# Substitutions in a nanobody against sarcosine oxidase subunit gamma

The target is sarcosine oxidase subunit gamma from Sphingomonadaceae.

Target sequence: MTFDLSIIRLSVDLARHPELKSPLECCFNIRLPDFGELHGDTSTCLGLRASRCDWLLLGSASEMAGRVSGMRAQLAGAPAIITDVSDSFVAVHNVDSVQLATHSAVLLRGDEARPMQIGQVDVMAFCQRGLVTILIPRSYRGAPCWQDLTHKRQ

Starting nanobody sequence: QVQLQESGGGLVQPGGSLRLSCAASGFTVSNYFMSWVRQAPGEGREWVSSIFKNSDQTYYADSVKGRFTIARDNVKNTLYLLMDSLKSDDTAVYYCARYSPSAGGGGVSWGQGTQVTVSS

The predicted pose of the binder on its target:
């Protein structure tokens, strides 16, 4: 399995610095969504909220490289931290949502991002336009609990 | 020793214009990401405009786009907000902010603010 997404974590305390939300959104040309929401798409830059202070920004390496370089240059030392976390995850694309529900007890019903548990492993799953992707921590990439969740191309 | 002093606010009629100034000392304005932020009574802070370290990169809230212009004068070390076609909804205290490196997630330096009141 190869990486086909660049995954960037943006860390910022918007409770302490609420005025930063709008300029950061303008800089990245996305919304910083609330829990459960998705903004954008992976062909340009998809955003989802991972924690109280963290958002994941996902896209192709080519689309994200320019965005990240520009962001770092403009925000150097600002109260926001940008971390490349692409190597921390494996993206499993085109997961059947019904099959996923048999493993997680969670049925994704629309454009949403949800944390869930598959087997004993916490994952982030998101669904956009009926296409489900699971972000699996790299240390668990070979675990049997999701090997039957991929649509076959081999 | 970072200081920001806003000025140029006042009372103006709808459709009028104002130029706000933020005189900076203790740092060079062209080296920092800077913003104008406004706050009306009983409201949260609302982002108005930002200028990045490169002066060609300016951004505006939708509510002010086309009416307001952010600019820097590096000789005077001053940030400006040129406000045209003012509306009653623009009534607020306007602050300039400088964002800078600091331990624990960065720092923001604020000025004291300047009042803009748009009323007939």
């Amino acid at each position: 399995m190869t990486f086909d997404l660049s995954i960037i974590r943006l860390s910022v305390d918007l409770a302490r610095h609420p005025e930063l939300k709008s300029p950061l959104e303008c800089c990245f040309n996305i919304r910083l969504p609330d829990f459960g929401e998705l903004h954008g798409d992976t062909s340009t830059c998809l955003g989802l909220r991972a924690s109280r202070c963290d958002w994941l920004l996902l896209g192709s390496a080519s689309e994200m490289a320019g965005r990240v370089s520009g962001m770092r240059a403009q925000l150097a030392g600002a109260p926001a931290i940008i971390t490349d976390v692409s190597d921390s995850f494996v993206a499993v694309h085109n997961v059947d949502s019904v099959q996923l529900a048999t493993h997680s007890a969670v049925l994704l019903r629309g454009d949403e991002a949800r944390p869930m548990q598959i087997g004993q492993v916490d994952v982030m799953a998101f669904c956009q336009r009926g296409l489900v992707t699971i972000l699996i921590p790299r240390s668990y990439r070979g675990a049997p609990c999701w090997q039957d969740l991929t649509h076959k191309r081999q | 020793q970072v200081q920001l002093q806003e000025s140029g606010g006042g009372l103006v009629q709808p459709g009028g214009s104002l130029r706000l100034s933020c005189a900076a000392s203790g740092f060079t304005v062209s080296n920092y990401f800077m913003s104008w932020v406004r706050q009306a009574p009983g409201e949260g802070r609302e982002w108005v405009s930002s200028i990045f370290k490169n002066s060609d990169q300016t951004y505006y809230a939708d509510s002010v786009k086309g009416r307001f212009t952010i600019a820097r004068d590096n000789v005077k070390n001053t940030l400006y907000l040129l406000m045209d076609s003012l509306k009653s909804d623009d009534t607020a205290v306007y602050y300039c902010a400088r964002y800078s490196p600091s331990a624990g997630g960065g720092g923001v330096s604020w000025g004291q603010g300047t009042q803009v009141t748009v009323s007939s």

Every structure and binding outcome here comes from prediction, not measurement.

## 1. K to R at position 53

The binder's K53 lies in CDR2, and its contacts are unknown because the starting design, our first reference, cannot be placed reliably on the target. The prediction flags this substitution as making little difference to affinity. The mutant has no clear placement either, so exchanging these positive side chains tells us little. K53 stays.

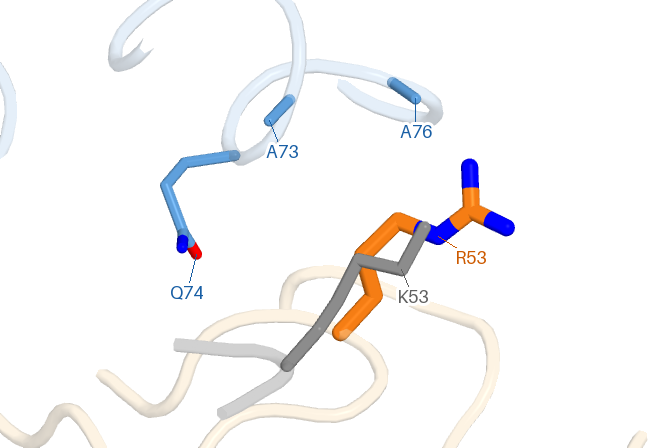
K to R at position 53, with the old side chain gray, the new one orange, and target residues A73, Q74 and A76 blue. These views use one predicted model apiece and draw its polar contacts as dashes; the text follows the consensus of the predictions, so the two can differ.

## 2. F to L at position 52

The neighboring F52, also in CDR2, likewise has no contacts we can assign. With leucine here, predicted binding improves greatly. The binder now takes a definite pose, with L52 resting against target Q74. A smaller, more flexible hydrophobic side chain may fit where the aromatic ring cannot. This mutant becomes the reference.

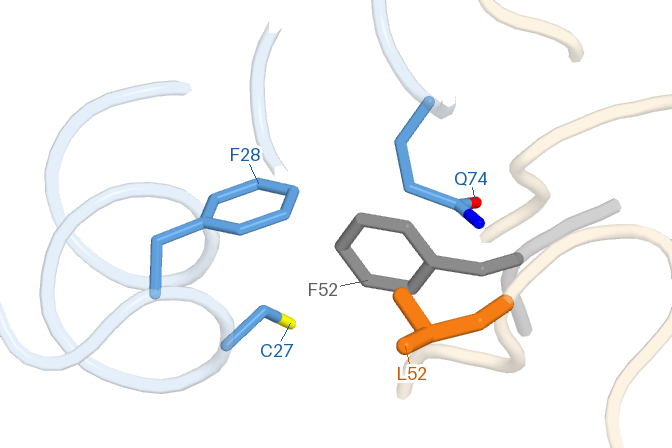
F to L at position 52, with target residues C27, F28 and Q74.

## 3. V to S at position 108

In CDR3, V108 sits against target P79. Serine on the binder sends predicted binding far below that of the reference. No reliable pose remains, plausibly because a small polar side chain cannot replace valine's hydrophobic contact with the proline ring. V108 is kept.

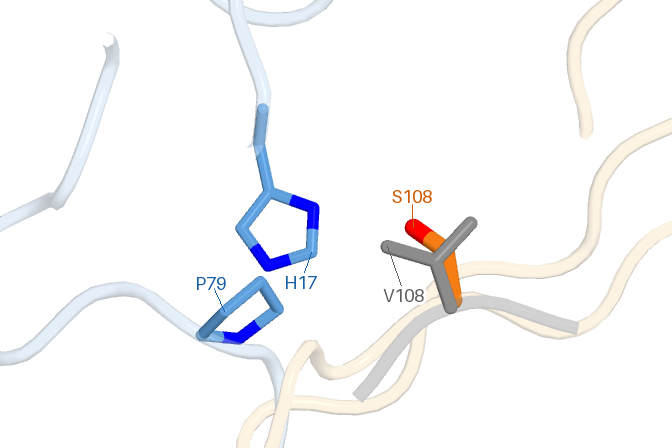
V to S at position 108, laid onto the reference pose, with target residues H17 and P79.

## 4. G to A at position 104

G104, in CDR3, makes no consistent contact with the target. Introduced into this binder, alanine is a large setback for predicted binding, and the placement becomes uncertain. Contacts do not explain this, though the loop may need a backbone shape that glycine adopts more easily. G104 stays.

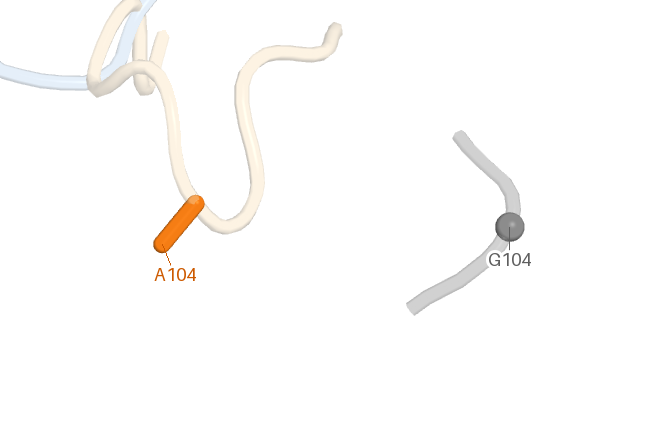
G to A at position 104, laid onto the reference pose, with no target residue near enough to draw.

## 5. K to H at position 53

In the reference, K53 hydrogen-bonds to the backbone of target A73. It also lies against target Q74 and hydrogen-bonds to it through its own backbone. Set against the reference, the histidine mutant is far inferior in predicted binding. It has no dependable pose, perhaps because the shorter, mostly neutral histidine cannot reproduce the bond to A73. Lysine is retained.

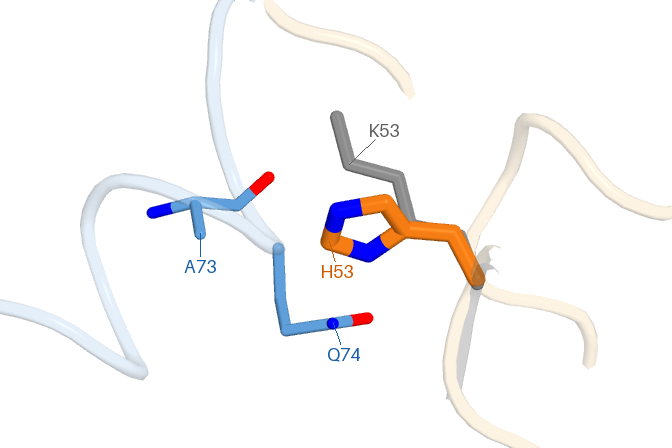
K to H at position 53, laid onto the reference pose, with target residues A73 and Q74.

## 6. G to V at position 107

G107, in CDR3, only grazes the target loop at G77, A78 and P79. Valine is flagged for a large loss of predicted affinity. The mutant cannot be placed with confidence, and its branched side chain may crowd the target loop or distort CDR3. The reference is unchanged.

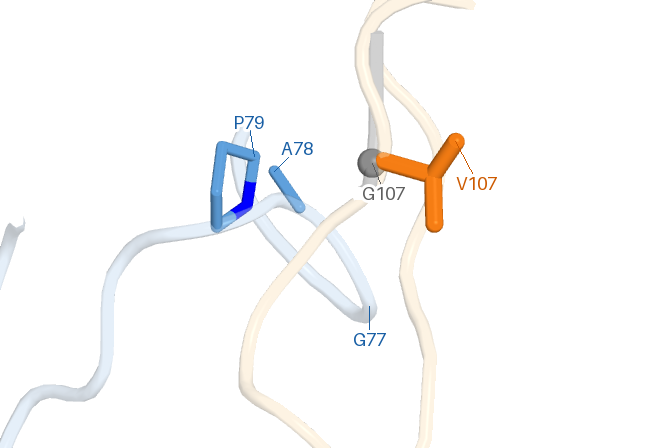
G to V at position 107, laid onto the reference pose, with target residues G77, A78 and P79.

## 7. L to S at position 52

The binder's L52 leans on target Q74. With serine in its place, modelled binding weakens sharply, and no clear pose emerges. Since phenylalanine also fares poorly, the position seems to need nonpolar bulk of moderate size. L52 stays.

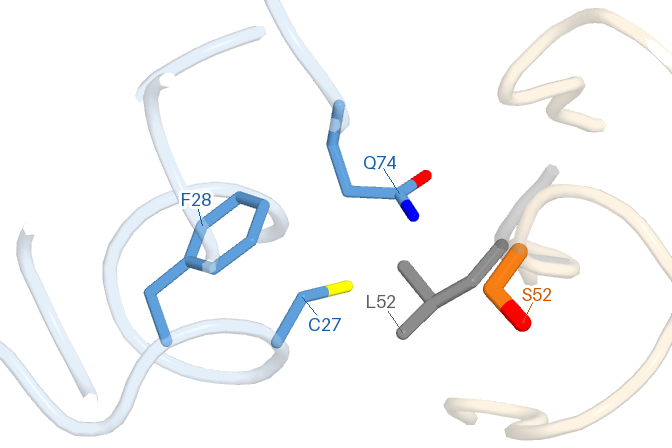
L to S at position 52, laid onto the reference pose, with target residues C27, F28 and Q74.

## 8. S to G at position 100

S100, in CDR3, brushes target A76, G77 and A78. Glycine on the binder lifts predicted binding above that of the reference. G100 makes the same faint contacts, so these do not explain the gain. Removing the side chain may let CDR3 settle more comfortably beside the target loop. This mutant, carrying L52 and G100, becomes the reference.

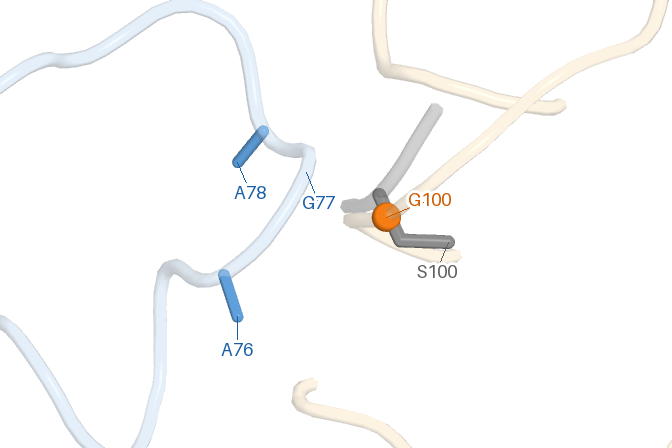
S to G at position 100, with target residues A76, G77 and A78.

## 9. K to Q at position 53

The binder's K53 still hydrogen-bonds to target A73 and Q74 and lies against the latter. Introduced here, glutamine is a major setback for computed binding, leaving no trustworthy pose. Glutamine and histidine can both donate hydrogen bonds, so lysine's reach or positive charge may be what matters. K53 is kept.

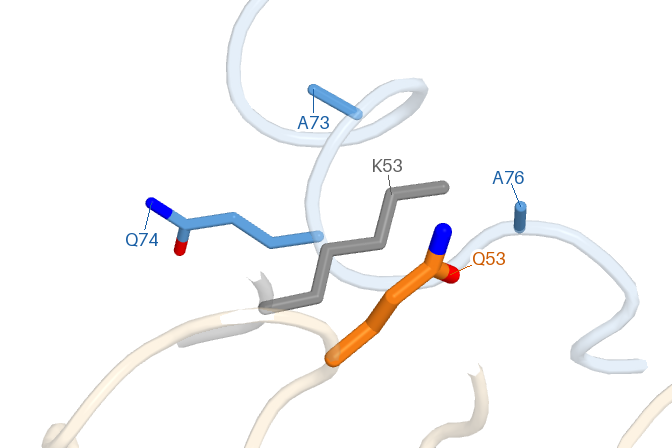
K to Q at position 53, with target residues A73, Q74 and A76.

## 10. G to I at position 106

G106, in CDR3, makes glancing contact with target H17 and P79. Compared with the reference, the isoleucine mutant is predicted to bind far less well. I106 rests against target G77, and the binder's G107 gains a backbone-to-backbone hydrogen bond with that residue. However, F33 in CDR1 loses its contact with target Q74. The added contacts may come at the cost of loop strain and a poorer fit elsewhere. G106 stays.

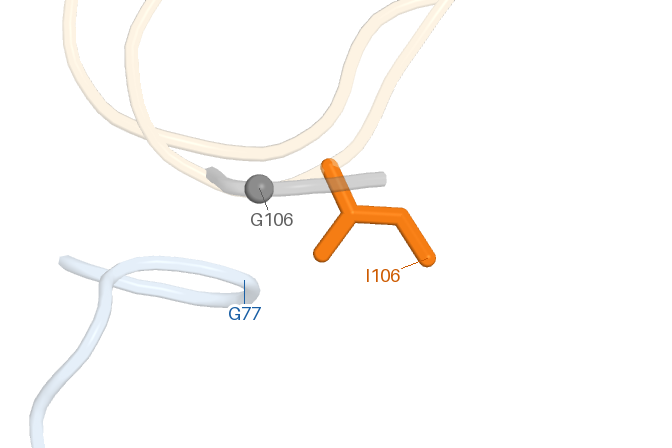
G to I at position 106, with the reference binder laid onto the new pose and target residue G77 drawn.

## 11. Y to L at position 59

Y59, in CDR2, lies against C26 and C27 on a target helix. Leucine is flagged for a loss of predicted affinity. L59 reaches only C27, and although the binder's L52 gains contact with C27, its F33 loses both C27 and Q74. Leucine probably covers the helix less fully than the aromatic ring does. Y59 is retained.

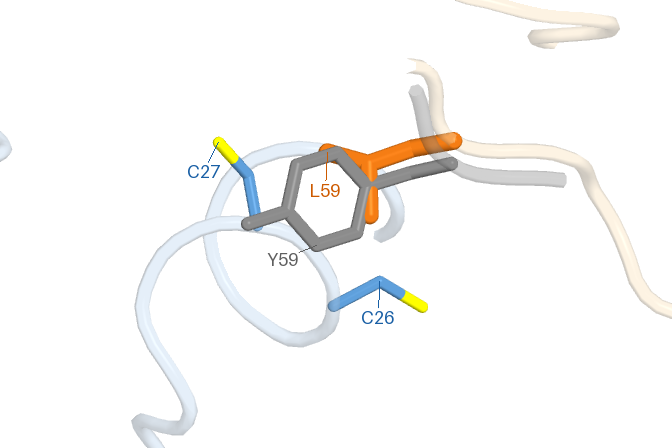
Y to L at position 59, with target residues C26 and C27.

## 12. Y to M at position 59

This substitution again replaces the binder tyrosine that spans target C26 and C27. With methionine, predicted binding weakens. M59 touches both cysteines, so a missing partner is not the explanation. Taken with the leucine result, this suggests that a broad, rigid ring suits the surface better than a nonaromatic chain. Tyrosine stays.

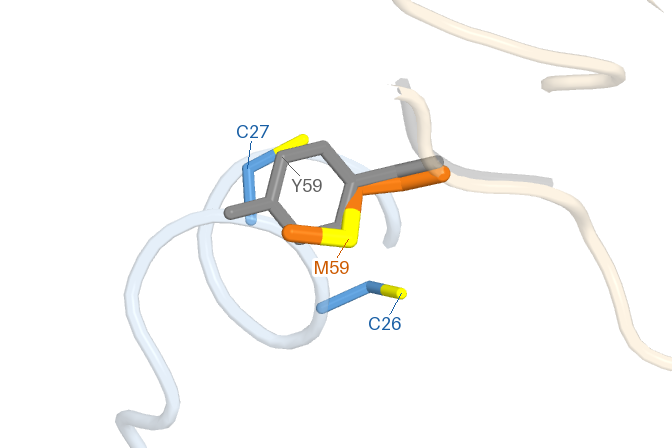
Y to M at position 59, with target residues C26 and C27.

## 13. L to I at position 52

The binder's L52, which contacts target Q74, is exchanged for its isomer. Isoleucine on the binder puts predicted binding below that of the reference. I52 still meets Q74, and the loss is milder than with serine. Size and hydrophobicity are preserved, so branching closer to the backbone may account for the difference. L52 is kept.

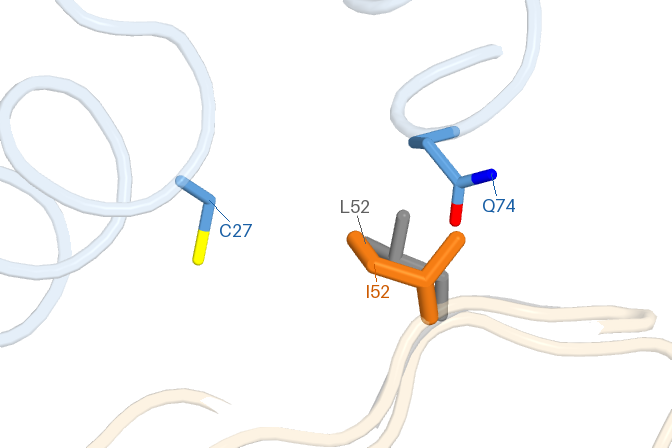
L to I at position 52, with target residues C27 and Q74.

## 14. G to N at position 100

The binder's G100 lightly touches target A76, G77 and A78. Introduced into this binder, asparagine is a large setback for expected binding. The pose shifts, and N100 finds no lasting contact. The binder's F33, P101 and V108 lose their packing against target Q74, G77 and P79, respectively. The added bulk seems to displace the binder, with effects well beyond one residue. G100 stays.

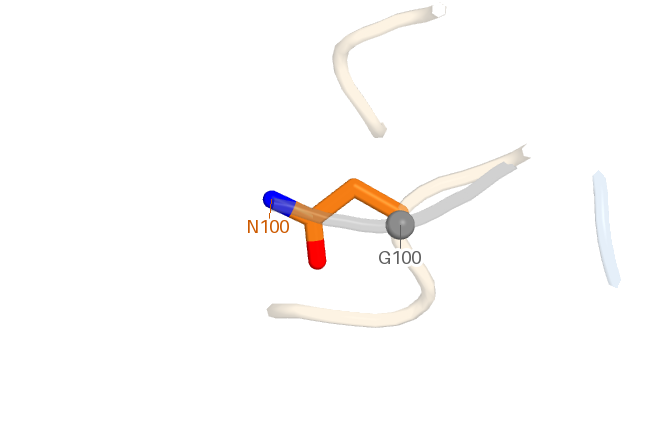
G to N at position 100, with the reference binder laid onto the new pose and no target residue near enough to draw.

## 15. G to K at position 100

Here a long, charged side chain replaces the same glycine beside target A76, G77 and A78. Set against the reference, the lysine mutant is far inferior in modelled binding and cannot be placed reliably. Glycine outranks serine, while asparagine and lysine fall far behind glycine, which suggests there is little room here. The reference stands.

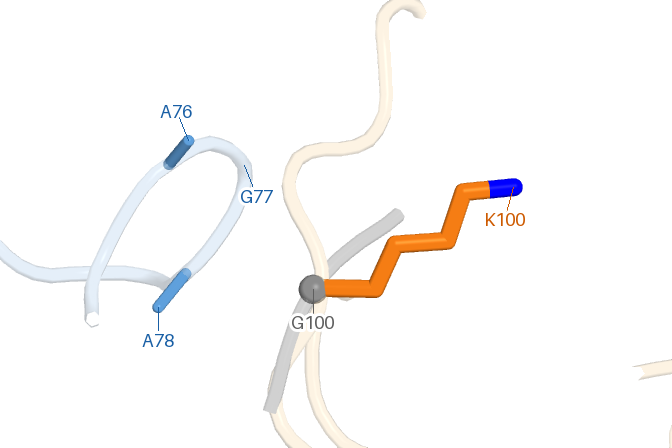
G to K at position 100, laid onto the reference pose, with target residues A76, G77 and A78.

## The best design and what the predictions favor

The best design is mutant 8, which carries F to L at position 52 and S to G at position 100. It has a confidently modelled interface and is predicted to bind far better than the start.

Final sequence: QVQLQESGGGLVQPGGSLRLSCAASGFTVSNYFMSWVRQAPGEGREWVSSILKNSDQTYYADSVKGRFTIARDNVKNTLYLLMDSLKSDDTAVYYCARYGPSAGGGGVSWGQGTQVTVSS

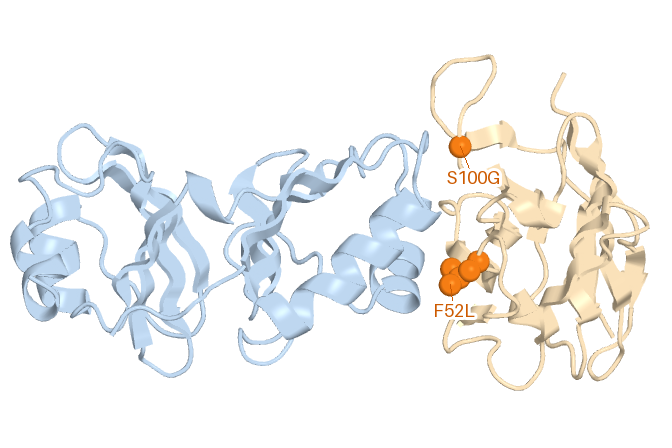
The whole final complex, with the target pale blue, the binder pale orange, and side chains that differ from the start as orange spheres.

Against the target's helices, the predictions favor three CDR2 side chains: a medium-sized hydrophobic leucine at 52 for Q74, a long, positive lysine at 53 for A73 and Q74, and an aromatic tyrosine at 59 for C26 and C27. Arginine at 53 remains an open question, because it appears only in a design without a clear pose. Along the target loop from A76 to P79, they favor hydrophobic valine at binder position 108 and a CDR3 that keeps glycine at 100, 104, 106 and 107.

Other binder residues contribute modelled contacts, although no mutant tests them. F33 meets target C27, Q74 and L75, Y99 meets L20, and P101 meets G77. In the framework, W47 covers target S22, P23 and C26, while V37, R45 and W110 gather around target E19. R45 also forms a salt bridge with E19 and a hydrogen bond to the backbone of target R16.

The predictions argue against adding side chains at those CDR3 glycines, putting serine at 52 or 108, changing leucine's size or branching at 52, using shorter neutral residues at 53, or giving up the ring at 59.